# Antibody recognition of a helical face on a TolC family protein

The binder covers a largely helical surface of a TolC family protein from Sphingobacteriaceae, where aromatic and aliphatic side chains lie among charged ones.

Target sequence: MSVLPTEKALELERLEKIATEKRIAYEKLDNELFAKNASQDIALLPEYTKAKRELTQAVNDYNTFRFSLSVAYNI

Starting antibody Fv: VH: EVQLQQSGAELVRPGALVKLSCKASGFIFTDLRIHWVKQRPEQGLELIGWIYPGRGSTIYDPKFQDKASITADTSSNTAYLQLSSLTSEDTAVYYCARLSLDSLNYWGQGTTLTVSS VL: DIKMTQSPSSMSASLGESVTITCKASRDIEVLLSWYQQKPWKSPKTLIYYMFFLNDGVPSRFSGSGSGQDYSLTISSLESDDTATYYCLQRPNRPYTFGSGTKLELK

In silico complex, binder last:
């Protein structure tokens, strides 16, 4: 990481922040929906599915970029 | 500080019924789920189910649906795991835990149950 | 109903080495996987939740990776205190399922 250009380091930080925000939102929603719908499978609810998809995408975006940096900068 | 304090070890005979307890402190008991986990050395960790104490709502792994009953008492901040028709297969350590979706994951110290004839 | 296959079931390693433990899900679990450490005679503790978020107090030499059905935990700069059994847990599908565990011994 010490040889990583500043612009790449900032983009990695940005992607990590997005993944963190999506994690927090997903956790909050999962807890709220379980509290309301405890006897039902919440996995099919549109808002739950959307939040899960956004978290998954953010995590994948971060990991893809991180991997590209490890290849490009031999780190 | 979050704590999950479990009841002491149990030695019981086959066919009996046992009720294990898990007293919570350091968080709002009615706001979060409490999970129960079984551990035998050869089988690792198995989720039994969980309860949302605020509504008393429970979910069980189908494997435990006829074995386990999870309840909570909000006046004492205590969750319970009741196991019925005990056999040697039920000999294990039982944990209560917050397998929470946030960073505040906590496990109780475990309760050893021995089913012996 | 999702099977989690963990490998290896056990391993030995030397101080300072790196090791990798894998979990394979029977279907896509959408990167929603957590890692737990259980030291002998102690209750489990959370290492990593949602693949790469380190729990408080967990050193950065622990890291997660993977996608789809294939996930791994890497422990670098091994210390003797890392002797433990490691479990994965998948979260997107109820009932949540643990992996079978990997016992790690340090020499």
């Amino acid at each position: 990481m010490s040889v990583l250009p500043t612009e790449k380091a900032l983009e990695l930080e940005r992607l990590e922040k997005i993944a963190t925000e999506k994690r927090i939102a997903y956790e909050k929603l999962d807890n709220e929906l379980f509290a309301k719908n405890a006897s039902q499978d919440i996995a099919l609810l549109p808002e739950y599915t959307k939040a899960k998809r956004e978290l998954t995408q953010a995590v994948n975006d971060y990991n893809t970029f991180r991997f590209s940096l490890s290849v490009a900068y031999n780190i | 500080e979050v704590q999950l304090q479990q009841s002491g070890a149990e030695l019981v005979r086959p066919g009996a019924l046992v009720k294990l307890s898990c007293k919570a402190s350091g968080f709002i008991f009615t706001d979060l789920r409490i999970h129960w986990v079984k551990q035998r050395p050869e089988q690792g960790l198995e989720l039994i189910g969980w309860i949302y104490p605020g509504r008393g709502s429970t979910i069980y792994d189908p494997k435990f649906q006829d074995k386990a009953s999870i309840t909570a008492d909000t006046s004492s901040n205590t969750a319970y795991l009741q196991l019925s028709s005990l056999t040697s297969e039920d000999t294990a350590v039982y944990y209560c835990a917050r397998l929470s979706l946030d960073s505040l994951n906590y496990w109780g110290q475990g309760t050893t149950l021995t089913v012996s004839s | 109903d999702i099977k989690m296959t963990q490998s290896p079931s056990s391993m030995s390693a030397s101080l300072g080495e790196s090791v990798t433990i894998t979990c394979k899900a029977s279907r896509d679990i959408e990167v929603l996987l957590s890692w737990y450490q259980q030291k002998p005679w102690k209750s489990p503790k959370t290492l990593i939740y949602y693949m790469f978020f380190l729990n408080d107090g967990v050193p950065s030499r622990f890291s997660g990776s993977g996608s789809g059905q294939d996930y791994s935990l890497t422990i670098s700069s091994l210390e003797s205190d890392d002797t433990a059994t490691y479990y994965c847990l998948q979260r997107p599908n109820r009932p949540y399922t643990f992996g079978s565990g990997t016992k790690l011994e340090l020499k």

All structures and outcomes here are computed by prediction, and none comes from an assay. Numbering is sequential along each chain. Binder residues carry VH or VL, unprefixed residues belong to the target, and CDRs are the antibody's binding loops.

One helical stretch presents Arg23, Tyr26, Glu27, Asp30, Phe34 and Ala35. Another offers Lys52, Leu55, Thr56, Val59 and Tyr62. The starting Fv is the first running best.

## VH Leu32→Val + VH Arg55→Asp + VL Tyr50→Arg

Initially, VH Leu32 grazes Asn31, VH Arg55 rests on Ala35, and VL Tyr50 lies against Arg23 and Tyr26. The predicted binding verdict: worsened. No reliable pose emerges, so repulsion between the new arginine and Arg23 is only a conjecture.

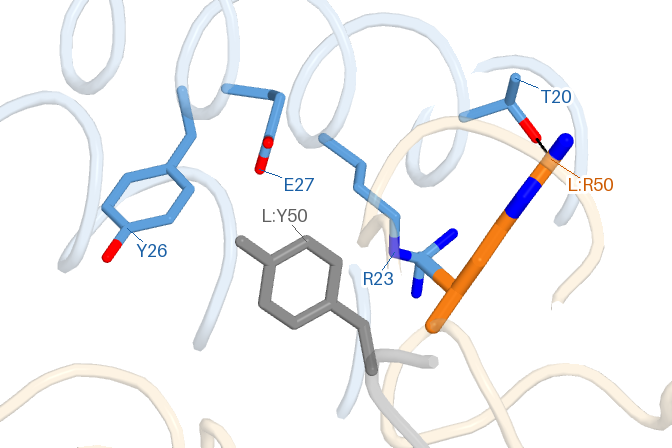
VL Tyr50→Arg near Arg23 and Tyr26, with the old side chain gray, the new one orange and target residues blue. Dashes in these pictures mark polar contacts in a single prediction; the text goes by what most predictions agree on, which may be fewer bonds.

## VL Glu30→Arg + VL Tyr49→Asn + VL Arg94→Pro

VL Glu30 and VL Arg94 form salt bridges with Lys52 and Asp30 respectively, while framework residue VL Tyr49 meets Arg23. This candidate's affinity is estimated to be lower than that of the running best. Its pose is uncertain, though removing both charge pairs could explain the loss.

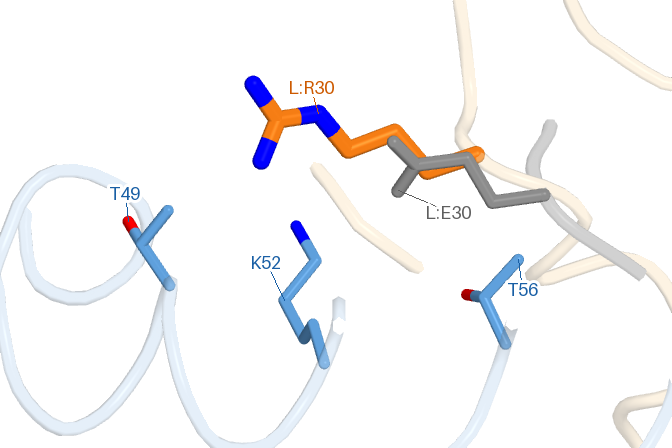
VL Glu30→Arg near Lys52 and Thr56.

## VH Arg33→His + VH Tyr52→Arg + VL Tyr49→Asp

VH Arg33 pairs with Asp30, VH Tyr52 covers Phe34 and Ala35, and VL Tyr49 contacts Arg23. The combination is worth a look because it leaves predicted binding about level. Those contacts fade, but the pose shifts: VH His33 meets Asn31, VH Ser57 reaches Ala35 and VL Arg94 reaches Phe34, perhaps compensating.

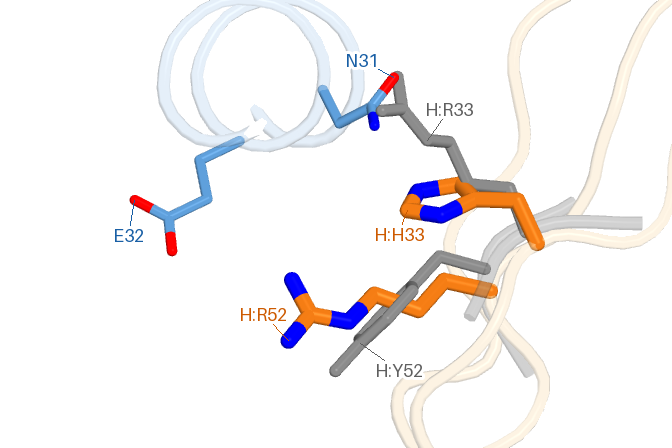
VH Arg33→His + VH Tyr52→Arg near Asn31 and Glu32, with the old binder laid onto the new pose.

## VH Arg33→Ser + VH Tyr52→Leu + VH Ile59→Leu

All three original residues touch Phe34. Compared with the running best, these swaps produce equivalent modelled binding. Both leucines retain the nonpolar contacts, while VH Ser33 only brushes Asn31, suggesting that this position's salt bridge to Asp30 is dispensable.

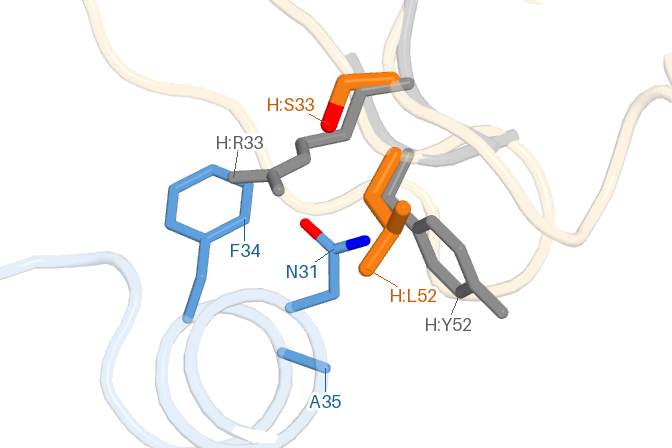
VH Tyr52→Leu + VH Arg33→Ser near Asn31, Phe34 and Ala35, with the old binder superposed on the new pose.

## VH Arg33→Met + VH Ile59→Thr + VL Phe53→Asn + VL Arg94→Gln

Both arginines pair with Asp30, VH Ile59 touches Phe34, and VL Phe53 spans Ala19, Thr20 and Arg23. For binding, these swaps are predicted to be harmful. There is no dependable pose, but losing two charges and two hydrophobic side chains plausibly contributes.

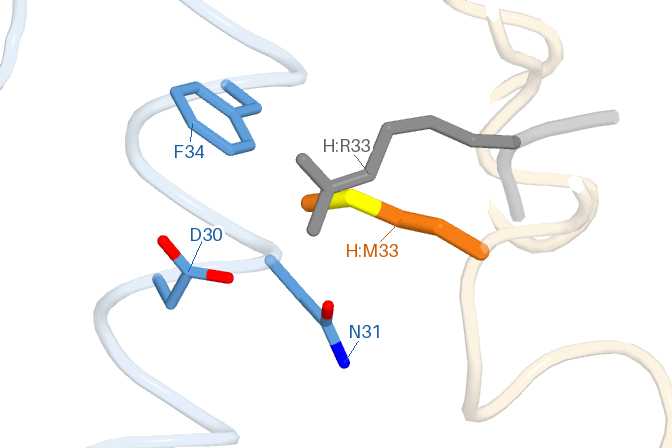
VH Arg33→Met near Asp30 and Phe34.

## VH Asp31→Asn + VL Phe53→Tyr + VL Arg94→Thr

VH Asp31 skims Asn31, VL Phe53 covers Ala19, Thr20 and Arg23, and VL Arg94 engages Asp30 and Ile42. The computed binding verdict: steady. The pose is too uncertain for contacts to explain this tolerance.

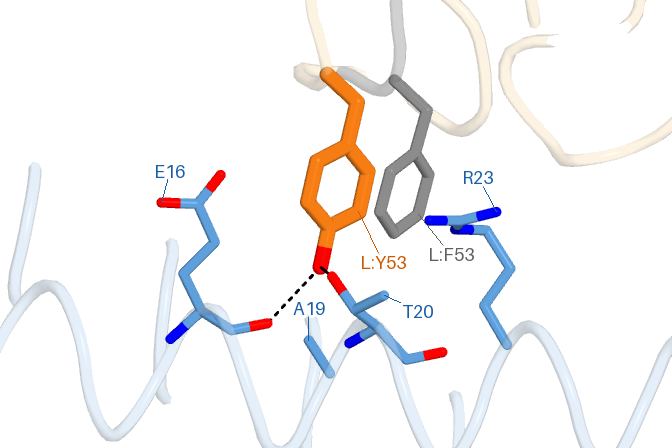
VL Phe53→Tyr near Ala19, Thr20 and Arg23.

## VH Leu32→Phe + VH Tyr52→Asp + VL Tyr50→Asp

VH Leu32 grazes Asn31, VH Tyr52 covers Phe34 and Ala35, and VL Tyr50 meets Arg23 and Tyr26. Affinity is estimated to be close to that of the running best, still the starting Fv. The new VH residues make little contact, but VL Asp50 forms a salt bridge with Arg23, which may offset the lost aromatic packing.

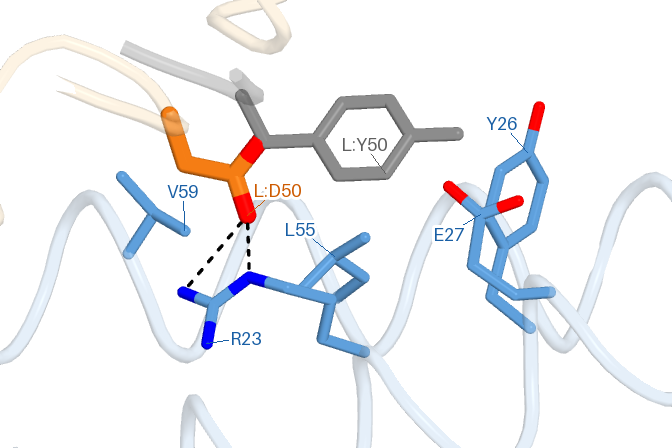
VL Tyr50→Asp near Arg23, Tyr26 and Glu27.

## VL Phe52→Val

In CDR-L2, VL Phe52 sits against Val59 and Tyr62. This swap deserves attention because it improves predicted binding, and the candidate becomes the running best. Valine keeps both contacts, while VL Tyr50 gains a hydrogen bond to Glu27 and VL Arg94 reaches Phe34. The smaller hydrophobic side chain probably lets the surrounding loops settle better against the helices.

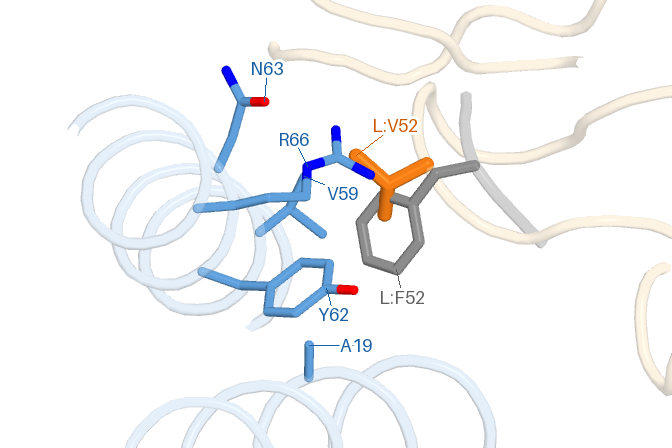
VL Phe52→Val near Val59, Tyr62 and Asn63.

## VH Leu32→Tyr + VH Leu101→Lys + VL Leu32→Phe

VH Leu32 brushes Asn31, VH Leu101 in CDR-H3 touches Glu27, and VL Leu32 in CDR-L1 touches Lys52. Compared with the running best, the swaps produce tighter predicted binding, and all are carried forward.

VL Phe32 spans Tyr26, Lys52 and Leu55, and VL Arg91 gains a hydrogen bond to Tyr26. With the new VH residues making little contact, the ring bridging both helices is the likeliest contributor, although its effect is not isolated.

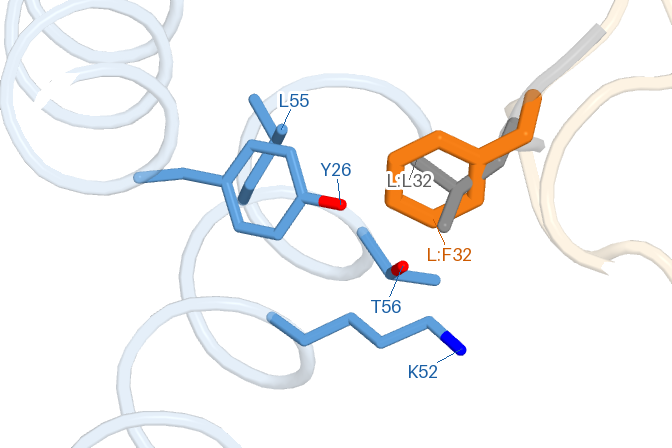
VL Leu32→Phe near Tyr26, Lys52 and Leu55.

## VH Tyr52→Trp + VH Arg55→Lys + VL Phe32→Lys + VL Val52→Ile

Both VH residues contact Ala35, VL Phe32 bridges the helices, and VL Val52 now touches Val59, Tyr62, Asn63 and Arg66. For binding, this combination is predicted to be severely harmful. VH Trp52 finds no stable contact, VL Lys32 scarcely reaches Lys52, and VL Ile52 loses Asn63 and Arg66. Lost packing and a positive charge near Lys52 are plausible causes.

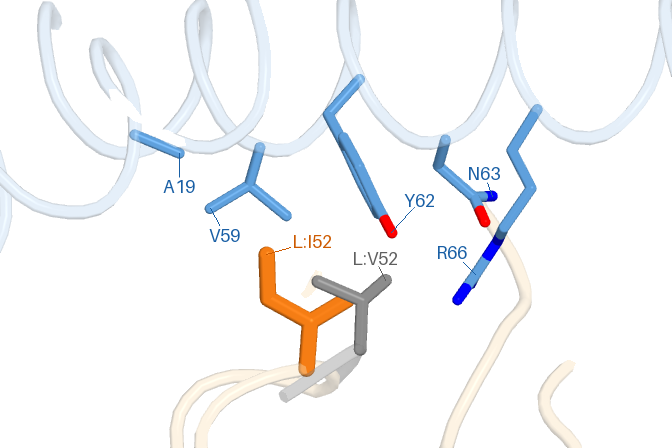
VL Val52→Ile near Val59, Tyr62, Asn63 and Arg66.

## VH Tyr52→Lys + VH Arg55→Met + VL Glu30→Gln

The two VH residues rest on Ala35, and VL Glu30 hydrogen-bonds to Thr56. The modelled binding verdict: steady. VH Lys52 largely disengages, but VH Met55 still touches Ala35. VL Gln30 preserves the hydrogen bond, suggesting that a neutral polar group suffices there.

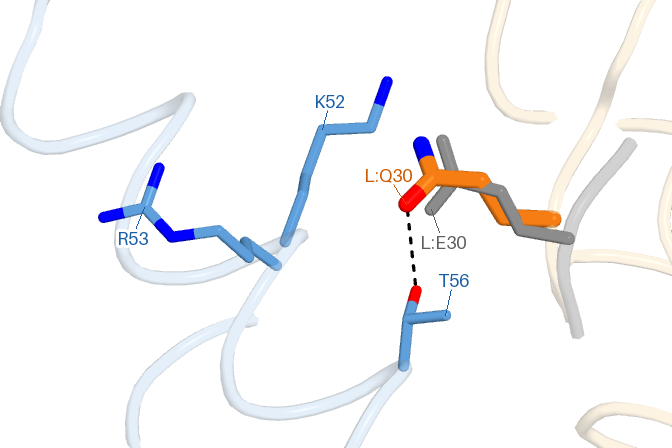
VL Glu30→Gln near Lys52 and Thr56.

## VL Phe32→Tyr + VL Tyr50→Val + VL Val52→Leu

VL Phe32 covers Tyr26, Lys52 and Leu55, VL Tyr50 engages Arg23, Glu27 and Leu55, and VL Val52 occupies the Tyr62 patch. Affinity is estimated to be lower than that of the running best. VL Tyr32 retains its packing, but VL Val50 keeps only Leu55, and VL Leu52 loses Asn63 and Arg66. Those losses, including the Glu27 hydrogen bond, may account for the decline.

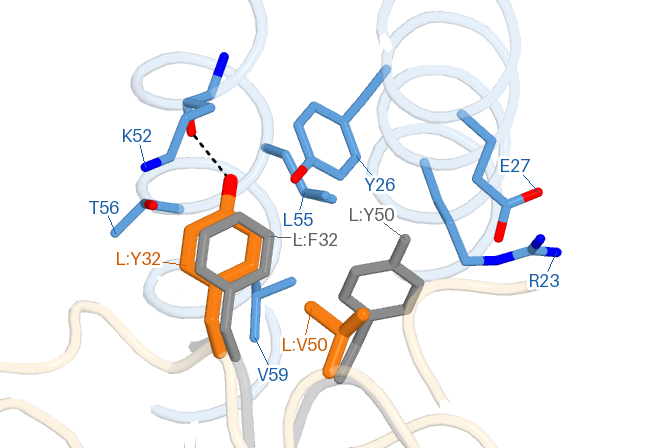
VL Phe32→Tyr + VL Tyr50→Val near Tyr26, Glu27, Lys52 and Leu55.

## VH Tyr52→Phe

In CDR-H2, VH Tyr52 lies over Phe34 and Ala35. The swap is instructive because it hardly moves predicted binding. Phenylalanine keeps only Ala35, and VH Arg55 loses its hydrogen bond to that residue's backbone. Neither this bond nor the hydroxyl appears essential.

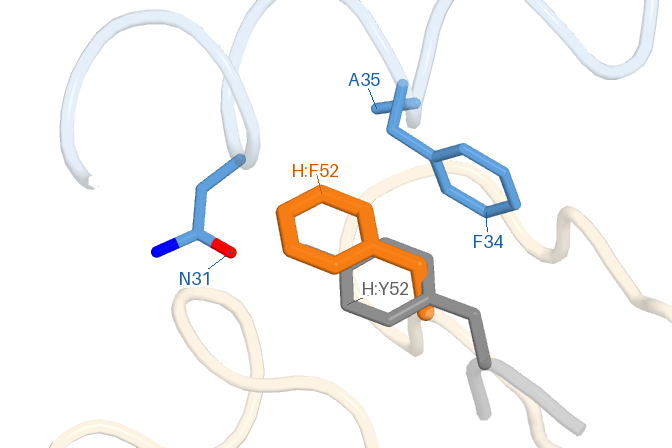
VH Tyr52→Phe near Phe34 and Ala35.

## VH Arg33→Tyr + VL Val52→Ile + VL Phe53→Pro

VH Arg33 pairs with Asp30, VL Val52 sits on the Tyr62 patch, and VL Phe53 touches Ala19. Compared with the running best, this candidate produces far looser predicted binding. VH Tyr33 engages Phe34 and Ala35, but VL Ile52 leaves Tyr62 for Ala19 and Arg23, and VL Pro53 makes only glancing contacts. Extra bulk beside a rigid proline may unseat CDR-L2.

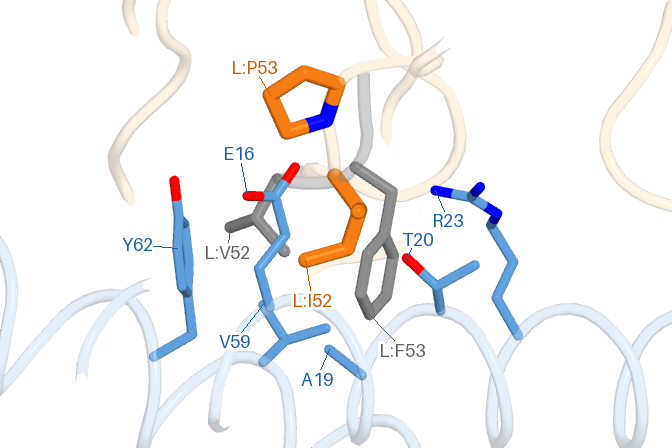
VL Val52→Ile + VL Phe53→Pro near Ala19, Arg23, Val59 and Tyr62, with the old binder overlaid on the new pose.

## VL Phe32→Trp + VL Val52→Leu + VL Arg91→Ile

VL Phe32 bridges the helices, VL Val52 covers the Tyr62 patch, and VL Arg91 bonds with Tyr26 and Asp30. For binding, these swaps are computed to be very harmful. Tryptophan keeps the ring's contacts, but VL Ile91 disengages, VL Leu52 loses Asn63 and Arg66, and hydrogen bonds to Ala35 and Thr56 disappear. The two enlarged side chains may disturb the overall fit.

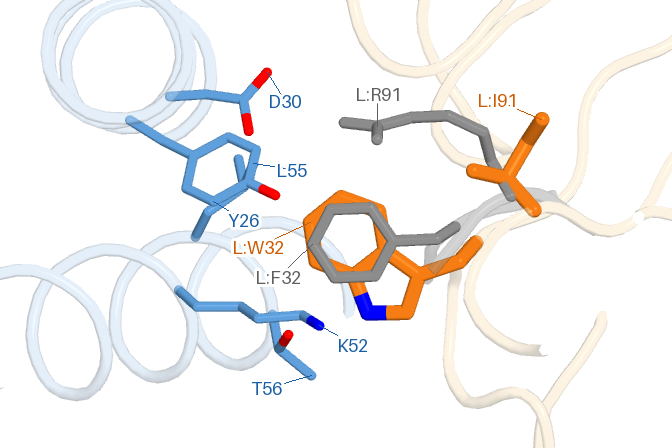
VL Phe32→Trp + VL Arg91→Ile near Tyr26, Asp30 and Lys52.

## VH Asp31→Ser + VH Arg55→Asp + VL Pro92→Tyr

VH Asp31 has no stable contact, VH Arg55 holds Ala35, and VL Pro92 in CDR-L3 grazes Lys52. The predicted binding verdict: improved, and all three swaps are kept.

VL Tyr92 lies against Lys52 and adds a backbone hydrogen bond to it. This may outweigh the weakened Ala35 contact of VH Asp55. VL Arg91 also loses its bonds to Tyr26 and Asp30, so their loss alone is unlikely to explain the preceding candidate.

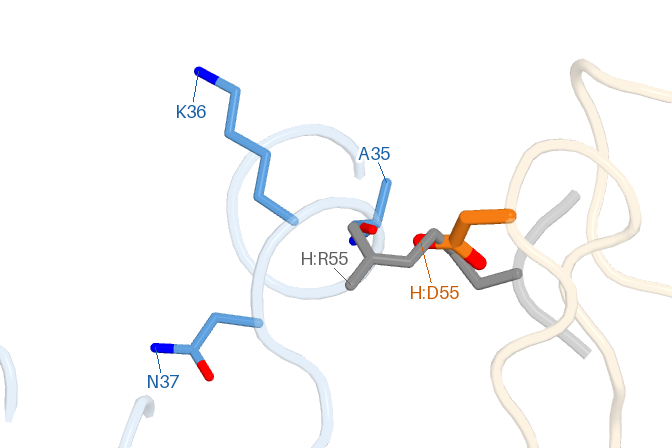
VH Arg55→Asp near Ala35, Lys36 and Asn37.

## VH Arg33→Pro + VH Gly54→Asn + VH Asp102→Gly + VL Arg91→Gly

VH Arg33 pairs with Asp30, while VH Asp102 contacts Glu27 and sits close to the like charge of Asp30. VH Gly54 and VL Arg91 lack stable contacts. Affinity is estimated to be higher than that of the running best, and the swaps are adopted.

VH Gly102 keeps a backbone hydrogen bond to Glu27, VH Pro33 merely brushes Asn31, and the other two positions remain disengaged. Relief of acidic repulsion may outweigh both the lost salt bridge and the new proximity of VH Lys101 to Arg23, but no single swap can be credited.

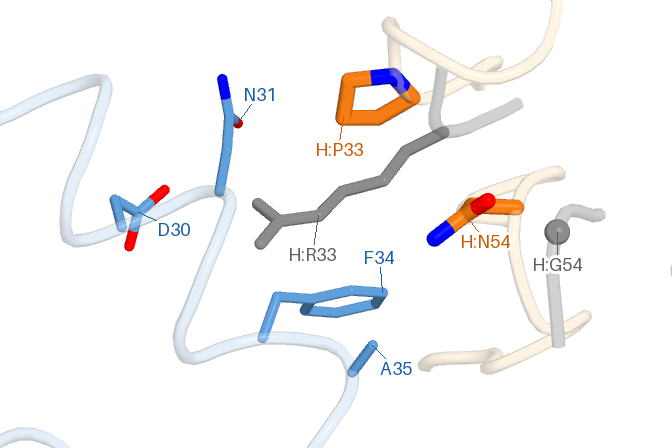
VH Arg33→Pro + VH Gly54→Asn near Asp30, Asn31 and Phe34.

## The resulting design

This last candidate is the best overall, with a confidently modelled interface and far better predicted binding than the start.

Final sequence: VH: EVQLQQSGAELVRPGALVKLSCKASGFIFTSYPIHWVKQRPEQGLELIGWIYPNDGSTIYDPKFQDKASITADTSSNTAYLQLSSLTSEDTAVYYCARLSKGSLNYWGQGTTLTVSS VL: DIKMTQSPSSMSASLGESVTITCKASRDIEVFLSWYQQKPWKSPKTLIYYMVFLNDGVPSRFSGSGSGQDYSLTISSLESDDTATYYCLQGYNRPYTFGSGTKLELK

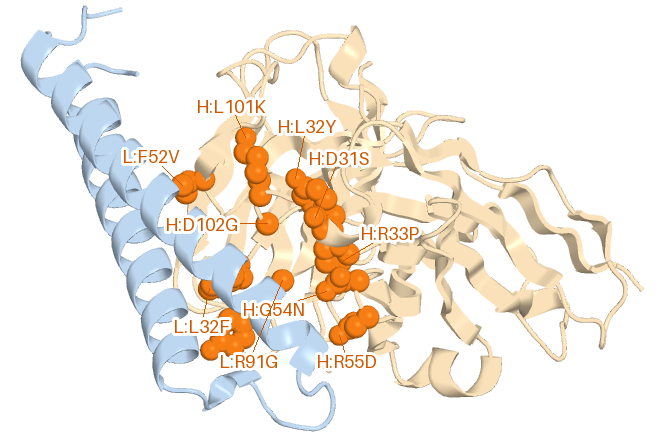
The final complex, with the target pale blue, the binder pale orange and side chains that differ from the start as orange spheres.

## What this target wants

The predictions favor an interface carried mainly by VL. The clearest preference, isolated by a single swap, is compact valine over phenylalanine at VL 52, beside Tyr62. Combined swaps support aromatic rings at VL 32, across Tyr26, Lys52 and Leu55, and at VL 92, against Lys52.

Around these, the favored design has a hydrogen-bonding side chain at VL 30 for Thr56, tyrosine at VL 50 for Glu27, a ring at VL 53, and arginine at VL 94 for Asp30, although one candidate tolerates threonine there. VH Trp50 and VH Ile59 give Phe34 hydrophobic cover, and VH Gly102 meets Glu27 without adding negative charge. VH 33 and VH 52 accept varied side chains.

The changes to avoid, each seen only in combinations with weaker predicted binding, are leucine or isoleucine at VL 52, proline or asparagine at VL 53, and positive charge at VL 30, VL 32 or VL 50, which face Lys52 or Arg23.